# A nanobody against a host attachment protein, edit by edit

The target is a host attachment protein from Acetobacteraceae: MSKGTTWYVVADGGKARILAGDADNLRTLQHFDASGHGDTDEDASAGTSQLKAPKSDPHDQSKSHFAKQVAARLNEAVRTGKVDEIVLAAPAHMLHDIREALDKAASAKLGKSLSKDLTNTPEHDLAAHFA

The starting binder is a nanobody (VHH) of 123 residues: QLQLVETGGGLVKPGGSLRLSCVVSGFTVSSYEMAWVRQAPGKELEWVSSISDGGGSTYYEDSVKGRFTISTDNAKNTLYLQMSSLKPEDTAVYYCARVPEWYDPGDDMYKHWGQGTQVTVSS

Predicted structure:
Amino acid sequence: MSKGTTWYVVADGGKARILAGDADNLRTLQHFDASGHGDTDEDASAGTSQLKAPKSDPHDQSKSHFAKQVAARLNEAVRTGKVDEIVLAAPAHMLHDIREALDKAASAKLGKSLSKDLTNTPEHDLAAHFA
Amino acid sequence: QLQLVETGGGLVKPGGSLRLSCVVSGFTVSSYEMAWVRQAPGKELEWVSSISDGGGSTYYEDSVKGRFTISTDNAKNTLYLQMSSLKPEDTAVYYCARVPEWYDPGDDMYKHWGQGTQVTVSS
């Protein structure tokens, strides 16, 4: 039986990647973009299109909405048994927003978090940051 | 041992400017993500701005973008927040905070704080 699956999530206020693999060989599973879809992203962006927030300041809604999108994806992945441990890397404000939006089950799978914006870091350079 | 001291607050009219300073001792300001957070009367703490370790990236809450600038002076081990076009809604106690590089589950996001400096924007 394989060991539990760890997902690495790198995010900032406008974009995110979910990666899996081992520490030496991370591969991107999914890419999110708050302002426009990743046009080469193979994932269905159901999480980015399903939610229309109530009328308020669009900038505030966009930021809160994106953290909730990331959290919703993680909540669903934990609920469906796809991931056993989550490692987050994001600037502190984004870490806070994501962590607040995780449900109880997903929060129980949250490992350590790294307060860095690694969204522009190539896959092969990410492992050193998580070591 | 760690110490963060905020200064530069005061009373200013709408449209005015202030520069907040946070002098840091016990650690190197450029080695950590640093943040400004604020608390208006009767409200919860609100993140305002952050600067990454090394200073390569800056982040701003939407309502302050284009009006506030976060920066560091590594020679003085000091974090700054330049505030311009101030509004009554910016009235708050402003705190300088160090962001830990790693968090365990359940940790507070901001563990090391200064005592704060009052900014009051009023006509």
């Amino acid at each position: 039986m394989s060991k539990g699956t760890t997902w690495y999530v790198v995010a900032d206020g406008g974009k995110a990647r979910i990666l899996a693999g081992d520490a030496d060989n991370l591969r991107t599973l999914q890419h999110f973009d708050a302002s426009g879809h990743g046009d080469t992203d193979e994932d269905a962006s159901a999480g980015t299109s399903q939610l229309k927030a109530p009328k308020s300041d669009p900038h505030d809604q966009s930021k809160s909405h994106f953290a909730k999108q990331v959290a919703a994806r993680l909540n669903e992945a934990v609920r469906t048994g796809k991931v056993d441990e989550i490692v987050l890397a994001a600037p502190a404000h984004m870490l806070h927003d994501i962590r607040e939006a995780l449900d109880k089950a997903a929060s129980a799978k949250l490992g350590k978090s790294l307060s860095k914006d690694l969204t522009n870091t190539p896959e092969h350079d990410l492992a050193a940051h998580f070591a | 041992q760690l110490q963060l001291v905020e200064t530069g607050g005061g009373l200013v009219k709408p449209g005015g400017s202030l520069r907040l300073s946070c002098v840091v001792s016990g650690f190197t300001v450029s080695s950590y993500e640093m943040a400004w957070v604020r608390q208006a009367p009767g409200k919860e703490l609100e993140w305002v701005s952050s600067i990454s370790d090394g200073g390569g990236s800056t982040y701003y809450e939407d309502s302050v973008k284009g009006r506030f600038t976060i920066s560091t002076d590594n020679a003085k081990n000091t974090l700054y927040l330049q505030m311009s076009s101030l509004k009554p809604e910016d009235t708050a106690v402003y705190y300088c905070a160090r962001v830990p590089e790693w968090y365990d589950p359940g940790d507070d996001m901001y563990k090391h704080w200064g005592q704060g400096t009052q900014v009051t924007v009023s006509s």

Every structure and binding outcome here comes from computational prediction, not measurement. Residues are numbered sequentially along each chain, without an antibody numbering scheme.

The site on the target has a helical part, where A92, H93, L95, H96 and R99 follow the loop residue P91, and a strand, S113 to S115, flanked by K112 and K116. The nanobody's CDR3 loop spans both, forming backbone hydrogen bonds with the strand and resting side chains against the helix. From outside that loop, binder E33, W47 and Y59 gather around the start of the helix, while binder D53 forms a salt bridge with target K116. This starting sequence is the first working design, and only a variant predicted to bind better replaces it.

## P100G and P105N

This variant replaces two CDR3 prolines. P100 hydrogen-bonds through its backbone to target S115, and P105 rests against target G111. The pair is likely a setback.

The variant has no reliable modelled pose, so its contacts are unknown. Proline restricts backbone motion, and losing both may make the loop more costly to order on binding.

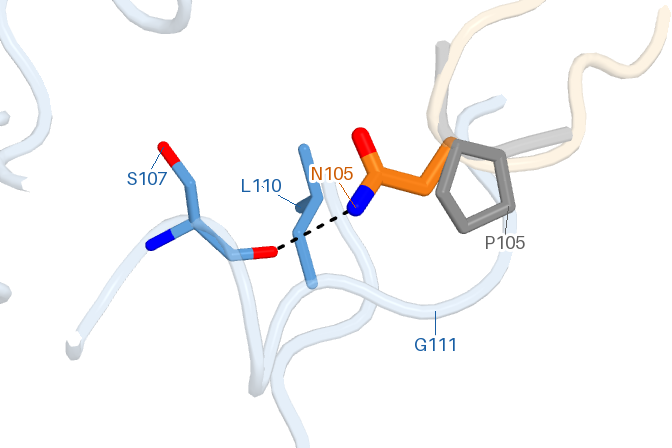
P105N near target S107, L110 and G111, with the old side chain in gray, the new one in orange and target residues in blue. Only one of the repeated predictions is pictured each time, with dashes for its possible hydrogen bonds; the text counts only contacts that most of the models share.

## M109E

Binder M109, in CDR3, lies against A92, L95 and H96 of the target helix. With glutamate in its place, the variant is predicted to roughly match the working design.

E109 keeps contact with target H96, hydrogen-bonds to it and forms a salt bridge with target R99. These polar gains may be offset by the lost packing against A92 and L95. The working design keeps methionine.

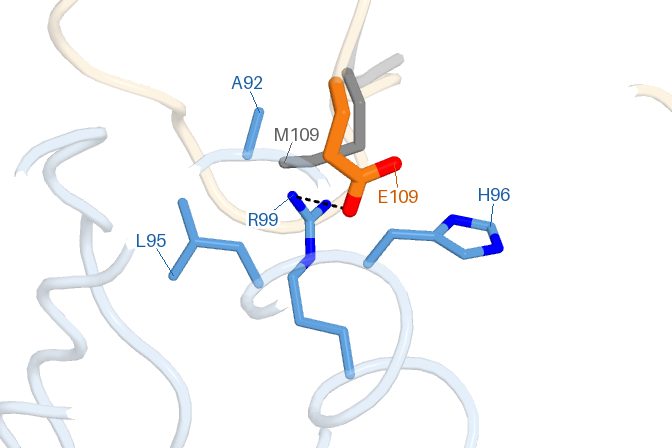
M109E beside target A92, L95, H96 and R99.

## M109V

The same helix-facing methionine now becomes valine, which is shorter and branched. The expected effect of M109V is to leave binding about as it is.

V109 still meets target A92 and H96 but falls short of L95, suggesting that this position need not reach that far. The edit is not kept.

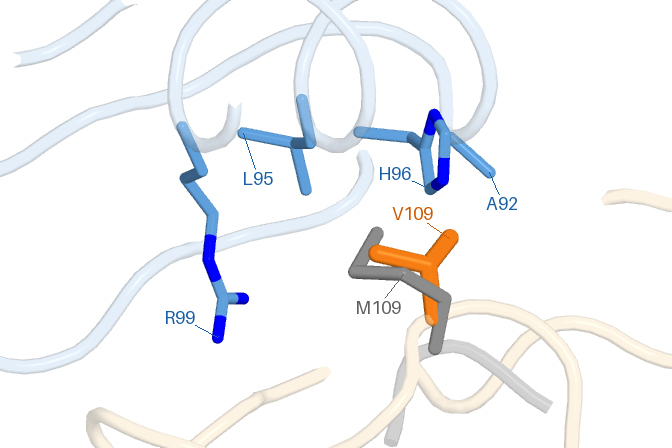
M109V with target A92, L95, H96 and R99.

## W102T

In CDR3, W102 spreads its ring across target K112, S113, L114 and F130. Under the W102T variant, interaction with the target is predicted to be disfavoured.

No dependable pose emerges. A plausible reading is that small, neutral threonine cannot cover the hydrophobic surface of L114 and F130 and offers nothing in exchange.

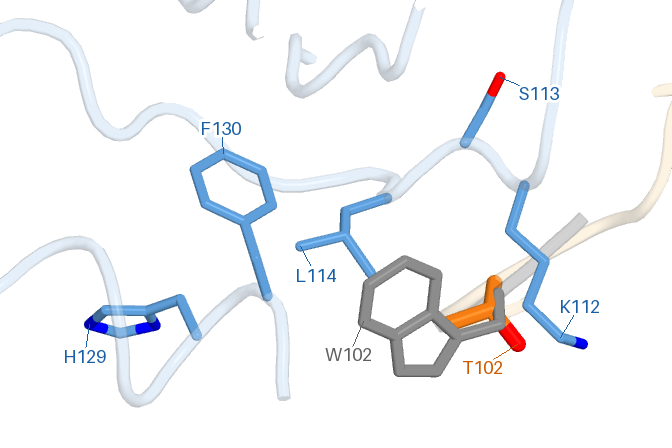
W102T among target K112, S113, L114, H129 and F130.

## V99L and P105V

Binder V99 touches target A92, and binder P105 touches target G111. With leucine and valine in their respective places, the computed change in binding is a decrease.

The binder's placement is too uncertain to read contacts from. Leucine may crowd the helix, or losing proline may loosen the loop, and this pair cannot separate the two possibilities.

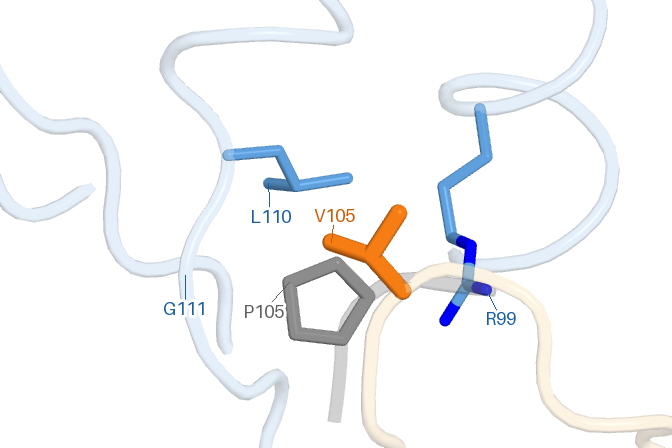
P105V near target R99, L110 and G111.

## P105T

Here the binder proline against target G111 is changed alone, to threonine. P105T is likely a step backward.

Although the model settles on no clear pose, this single edit ties the loss to position 105. Glycine has no side chain, so the proline ring may fit closely against the target backbone while also holding the turn of CDR3.

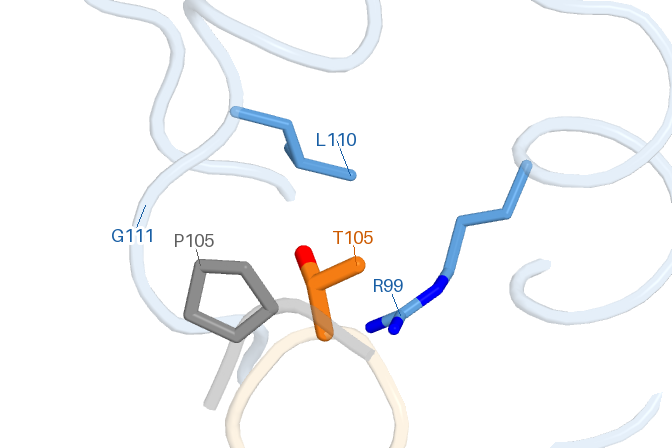
P105T beside target R99, L110 and G111.

## P100A and M109P

This variant removes the binder proline whose backbone bonds to target S115 and introduces another in place of M109, which touches target A92, L95 and H96. It is predicted to stand level with the working design.

A100 keeps the S115 bond, which evidently does not require proline. P109 reaches only target A92, binder D107 loses its backbone bond to target R99, and binder P105 gains contact with target L110. The changes may roughly cancel, and neither edit is carried forward.

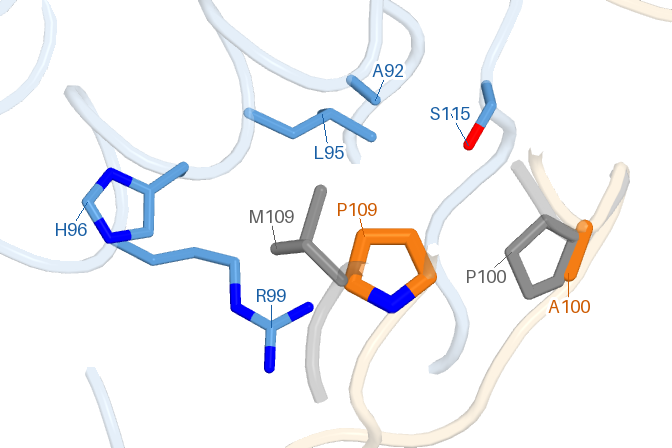
M109P and P100A with target A92, L95, H96, R99 and S115.

## S50R and Y59G

Both edits fall in CDR2. S50 only grazes target H93, whereas Y59 lies against target P91 and H93 and hydrogen-bonds to D117. What the pair is expected to do to binding is weaken it.

There is no trustworthy pose to inspect. Glycine removes both the ring and the hydroxyl of tyrosine, and arginine adds bulk and charge near H93, so either could be responsible.

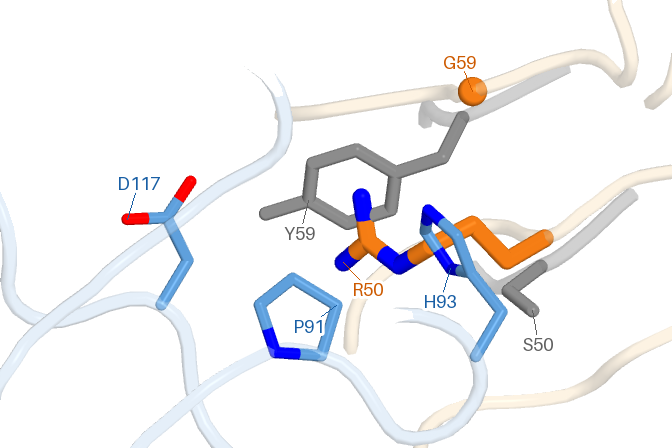
Y59G and S50R near target P91, H93 and D117.

## W102Y and P105T

Binder W102, which covers target K112 to L114 and F130, becomes tyrosine, while the proline at target G111 again becomes threonine. Under this variant, interaction is predicted to be strongly disfavoured.

The contacts cannot be assigned with confidence. The loss exceeds that of P105T alone, hinting that a smaller aromatic ring does not substitute for tryptophan, at least once the proline is gone.

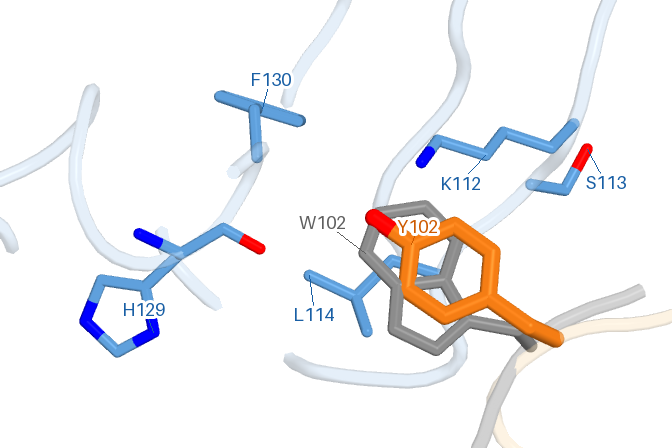
W102Y laid onto the working design's pose, with target K112, S113, L114, H129 and F130.

## W102E and Y110L

The same tryptophan over the target strand now becomes glutamate, and binder Y110, which just brushes target A92 and H93, becomes leucine. The computed change in binding is essentially none.

E102 forms a salt bridge with target K112 and still touches L114, while binder L110 makes no lasting contact. Framework W47 gains packing against target A92 and H96, but binder E33 loses its bond to A92, D53 its bridge to K116, and Y59 its contact with P91. The new charge pair may compensate for the ring as threonine could not, though Y110L could also contribute. Neither edit is kept.

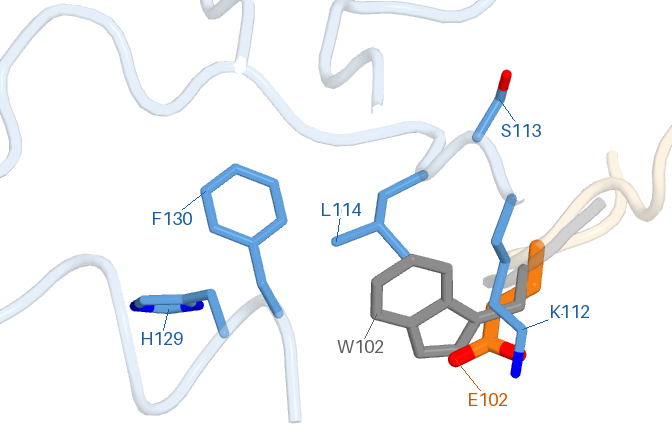
W102E among target K112, S113, L114, H129 and F130.

## Y59W and Y103W

Two binder tyrosines grow into tryptophans. Y59 contacts target P91, H93 and D117, while Y103 sits against target L95, S113 and S115 and pairs its backbone with that of S113. Together the edits are likely a large setback.

No convincing pose results. The larger rings may not fit, and position 59 also gives up a hydroxyl suited to bonding with D117.

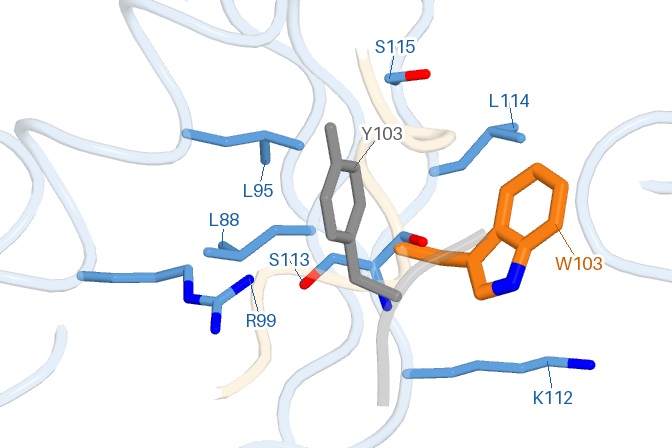
Y103W laid onto the working design's pose, with target L88, L95, R99, K112, S113, L114 and S115.

## V99A and Y103V

Two CDR3 side chains shrink: V99, which touches target A92, and Y103, which lies between target L95 and the strand. This variant is predicted to outperform the working design by a wide margin.

The pose shifts. A99 only skims target A92 and S115, V103 keeps the backbone bond to S113 without the tyrosine's packing, and binder E101 loses contact with target L114. Lost contacts do not explain a gain, but smaller side chains may let the loop settle more comfortably against the strand. Neither edit can be credited alone, and both enter the working design.

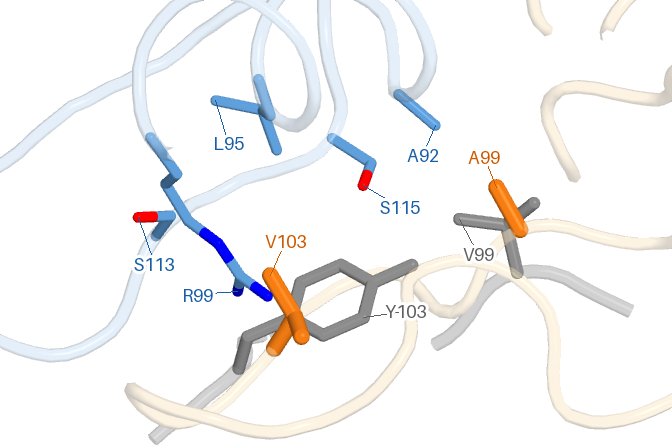
Y103V and V99A with target A92, L95, R99, S113 and S115.

## E101V and M109E

In the new working design, E101 pairs its backbone with target S115, and M109 touches target A92, L95, H96 and now R99. The expected effect of E101V with M109E is to strengthen binding.

The pose moves again, with V101 retaining the backbone bond. E109 keeps the methionine's packing and adds a hydrogen bond to H96 and a salt bridge with R99. Binder P105 also gains contact with target K112, and binder Y110 bonds to the backbone of target H93.

M109E was neutral earlier, when it cost packing, so it may suit this pose better. Valine's preference for strand geometry could equally be helping. Both edits are carried forward.

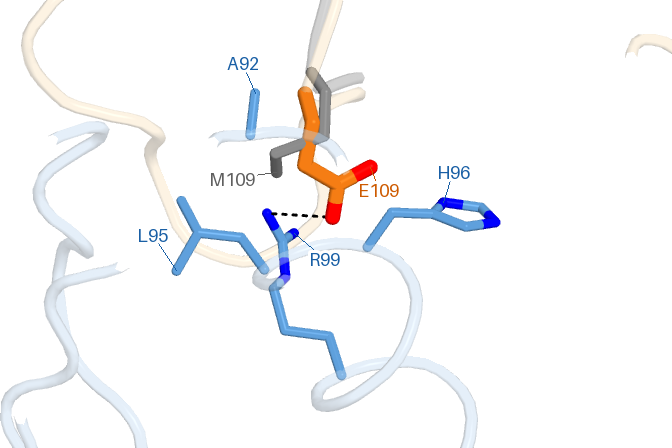
M109E against target A92, L95, H96 and R99.

## K111A

Binder K111, near the end of CDR3, has no persistent contact with the target. Under the K111A variant, interaction is predicted to be favoured.

A111 has no such contact either, and binder P105 loses its packing against target K112, so the contacts leave the gain unexplained. Removing a positive charge might ease the approach to a site bearing lysines and arginine, or alter the loop's shape. K111A joins the working design.

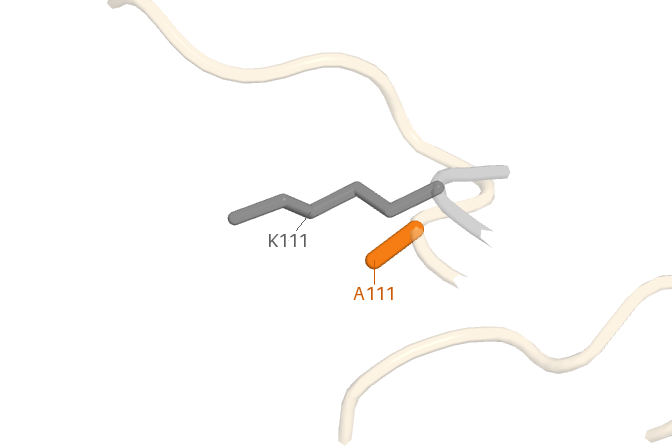
K111A, with no target residue close enough to be drawn.

## D53E and E109D

These edits preserve charge and change length. Binder D53 pairs with target K116, while binder E109 lies along the target helix and bonds to H96 and R99. The computed change in binding is a large decrease.

Both salt bridges survive, as does the bond to H96, but D109 no longer packs against A92, L95 or R99. Charge pairing alone therefore seems insufficient. The shorter reach at 109 is a plausible cause, although D53E may share the blame.

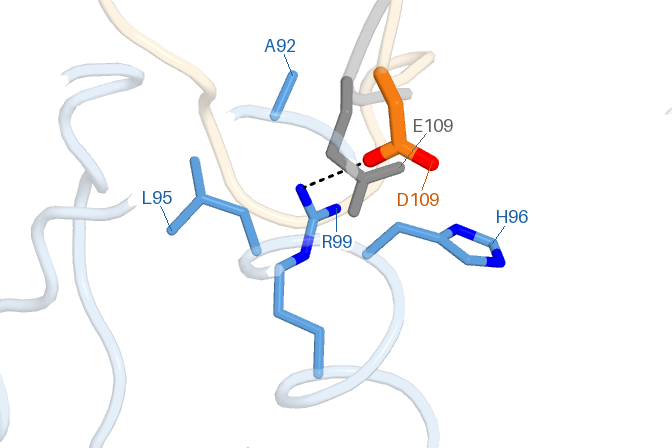
E109D beside target A92, L95, H96 and R99.

## D107E and E109L

Both binder positions engage target R99, D107 through its backbone and E109 through its side chain. With glutamate at 107 and leucine at 109, the variant is predicted to underperform the working design.

E107 keeps the backbone bond. L109 touches target L95, H96 and R99 but gives up A92, the hydrogen bond and the salt bridge. Those losses may outweigh new contacts from binder E33 to target S115 and from binder V103 to target S113, though neither edit is isolated.

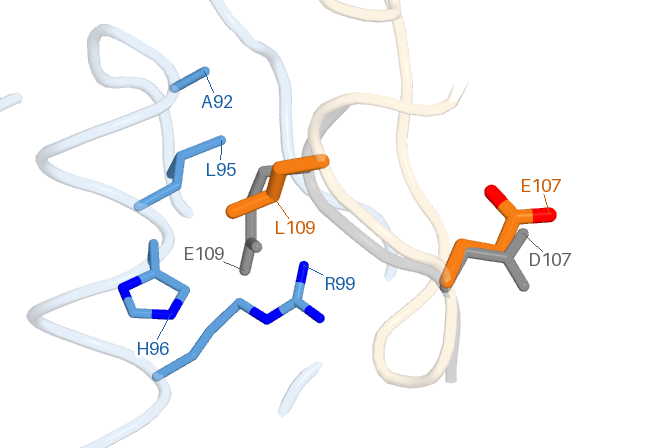
E109L and D107E with target A92, L95, H96 and R99.

## S30N and S31D

Two CDR1 serines, neither in regular contact with the target, become asparagine and aspartate. The pair is likely a wash.

The new residues also stay off the target, which probably explains the result. A salt bridge appears between binder D104 and target K112 without evident benefit, and the serines are retained.

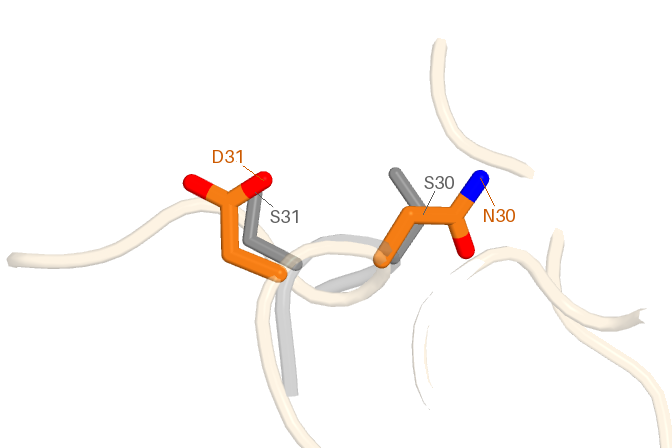
S30N and S31D, with no target residue near enough to be drawn.

## V101Y and E109I

Binder V101, backbone-paired with target S115, becomes tyrosine, and binder E109, bonded to target H96 and R99, becomes isoleucine. What these edits are expected to do to binding is weaken it greatly.

Y101 keeps the backbone bond, adds packing against target L114 and K116, and hydrogen-bonds to H129. I109 preserves the helix packing but loses the polar bonds, and the pose shifts. The missing charge, the added bulk or both may be responsible. Added contacts are no guarantee of a better prediction.

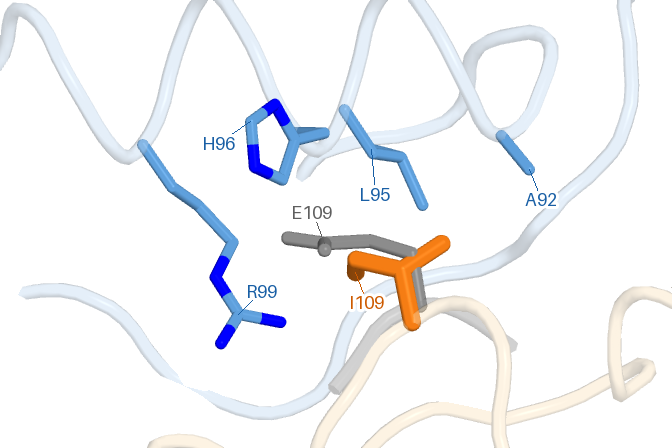
E109I against target A92, L95, H96 and R99.

## The final design

The best design carries V99A, E101V, Y103V, M109E and K111A. It is predicted to bind far better than the start, and its modelled interface is moderately confident.

Its sequence is: QLQLVETGGGLVKPGGSLRLSCVVSGFTVSSYEMAWVRQAPGKELEWVSSISDGGGSTYYEDSVKGRFTISTDNAKNTLYLQMSSLKPEDTAVYYCARAPVWVDPGDDEYAHWGQGTQVTVSS

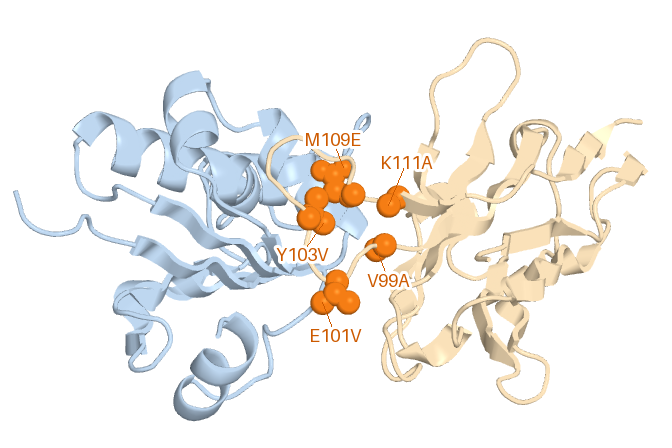
The whole final complex, with the target in pale blue, the binder in pale orange and the side chains that differ from the start as orange spheres.

## What this target wants from a binder

The predictions favour a CDR3 whose backbone, at positions 100, 101 and 103, bonds to target S115 and S113. Compact side chains suit this stretch, with alanine at 99 and valine at 101 and 103. Every variant that enlarges one of those three fares worse, though always alongside another edit.

Tryptophan at binder 102 covers target L114 and F130, and proline at 105 rests on target G111. Threonine is best avoided at either, while glutamate at 102 is tolerated in the one pairing tried.

At binder 109, the starting design accepts several side chains. In the later designs the predictions lean toward glutamate, which is long enough to pack along the target helix while bonding to H96 and R99. Paired edits that shorten it or remove its charge lose ground. At binder 111, alanine is favoured over lysine despite making no lasting contact.

Outside CDR3, the favoured design keeps E33, W47 and Y59 around target P91 to H93, and acidic D53 opposite target K116. Variants that include glycine or tryptophan at 59 fare worse, so tyrosine, with its bond to target D117, is the choice the predictions support.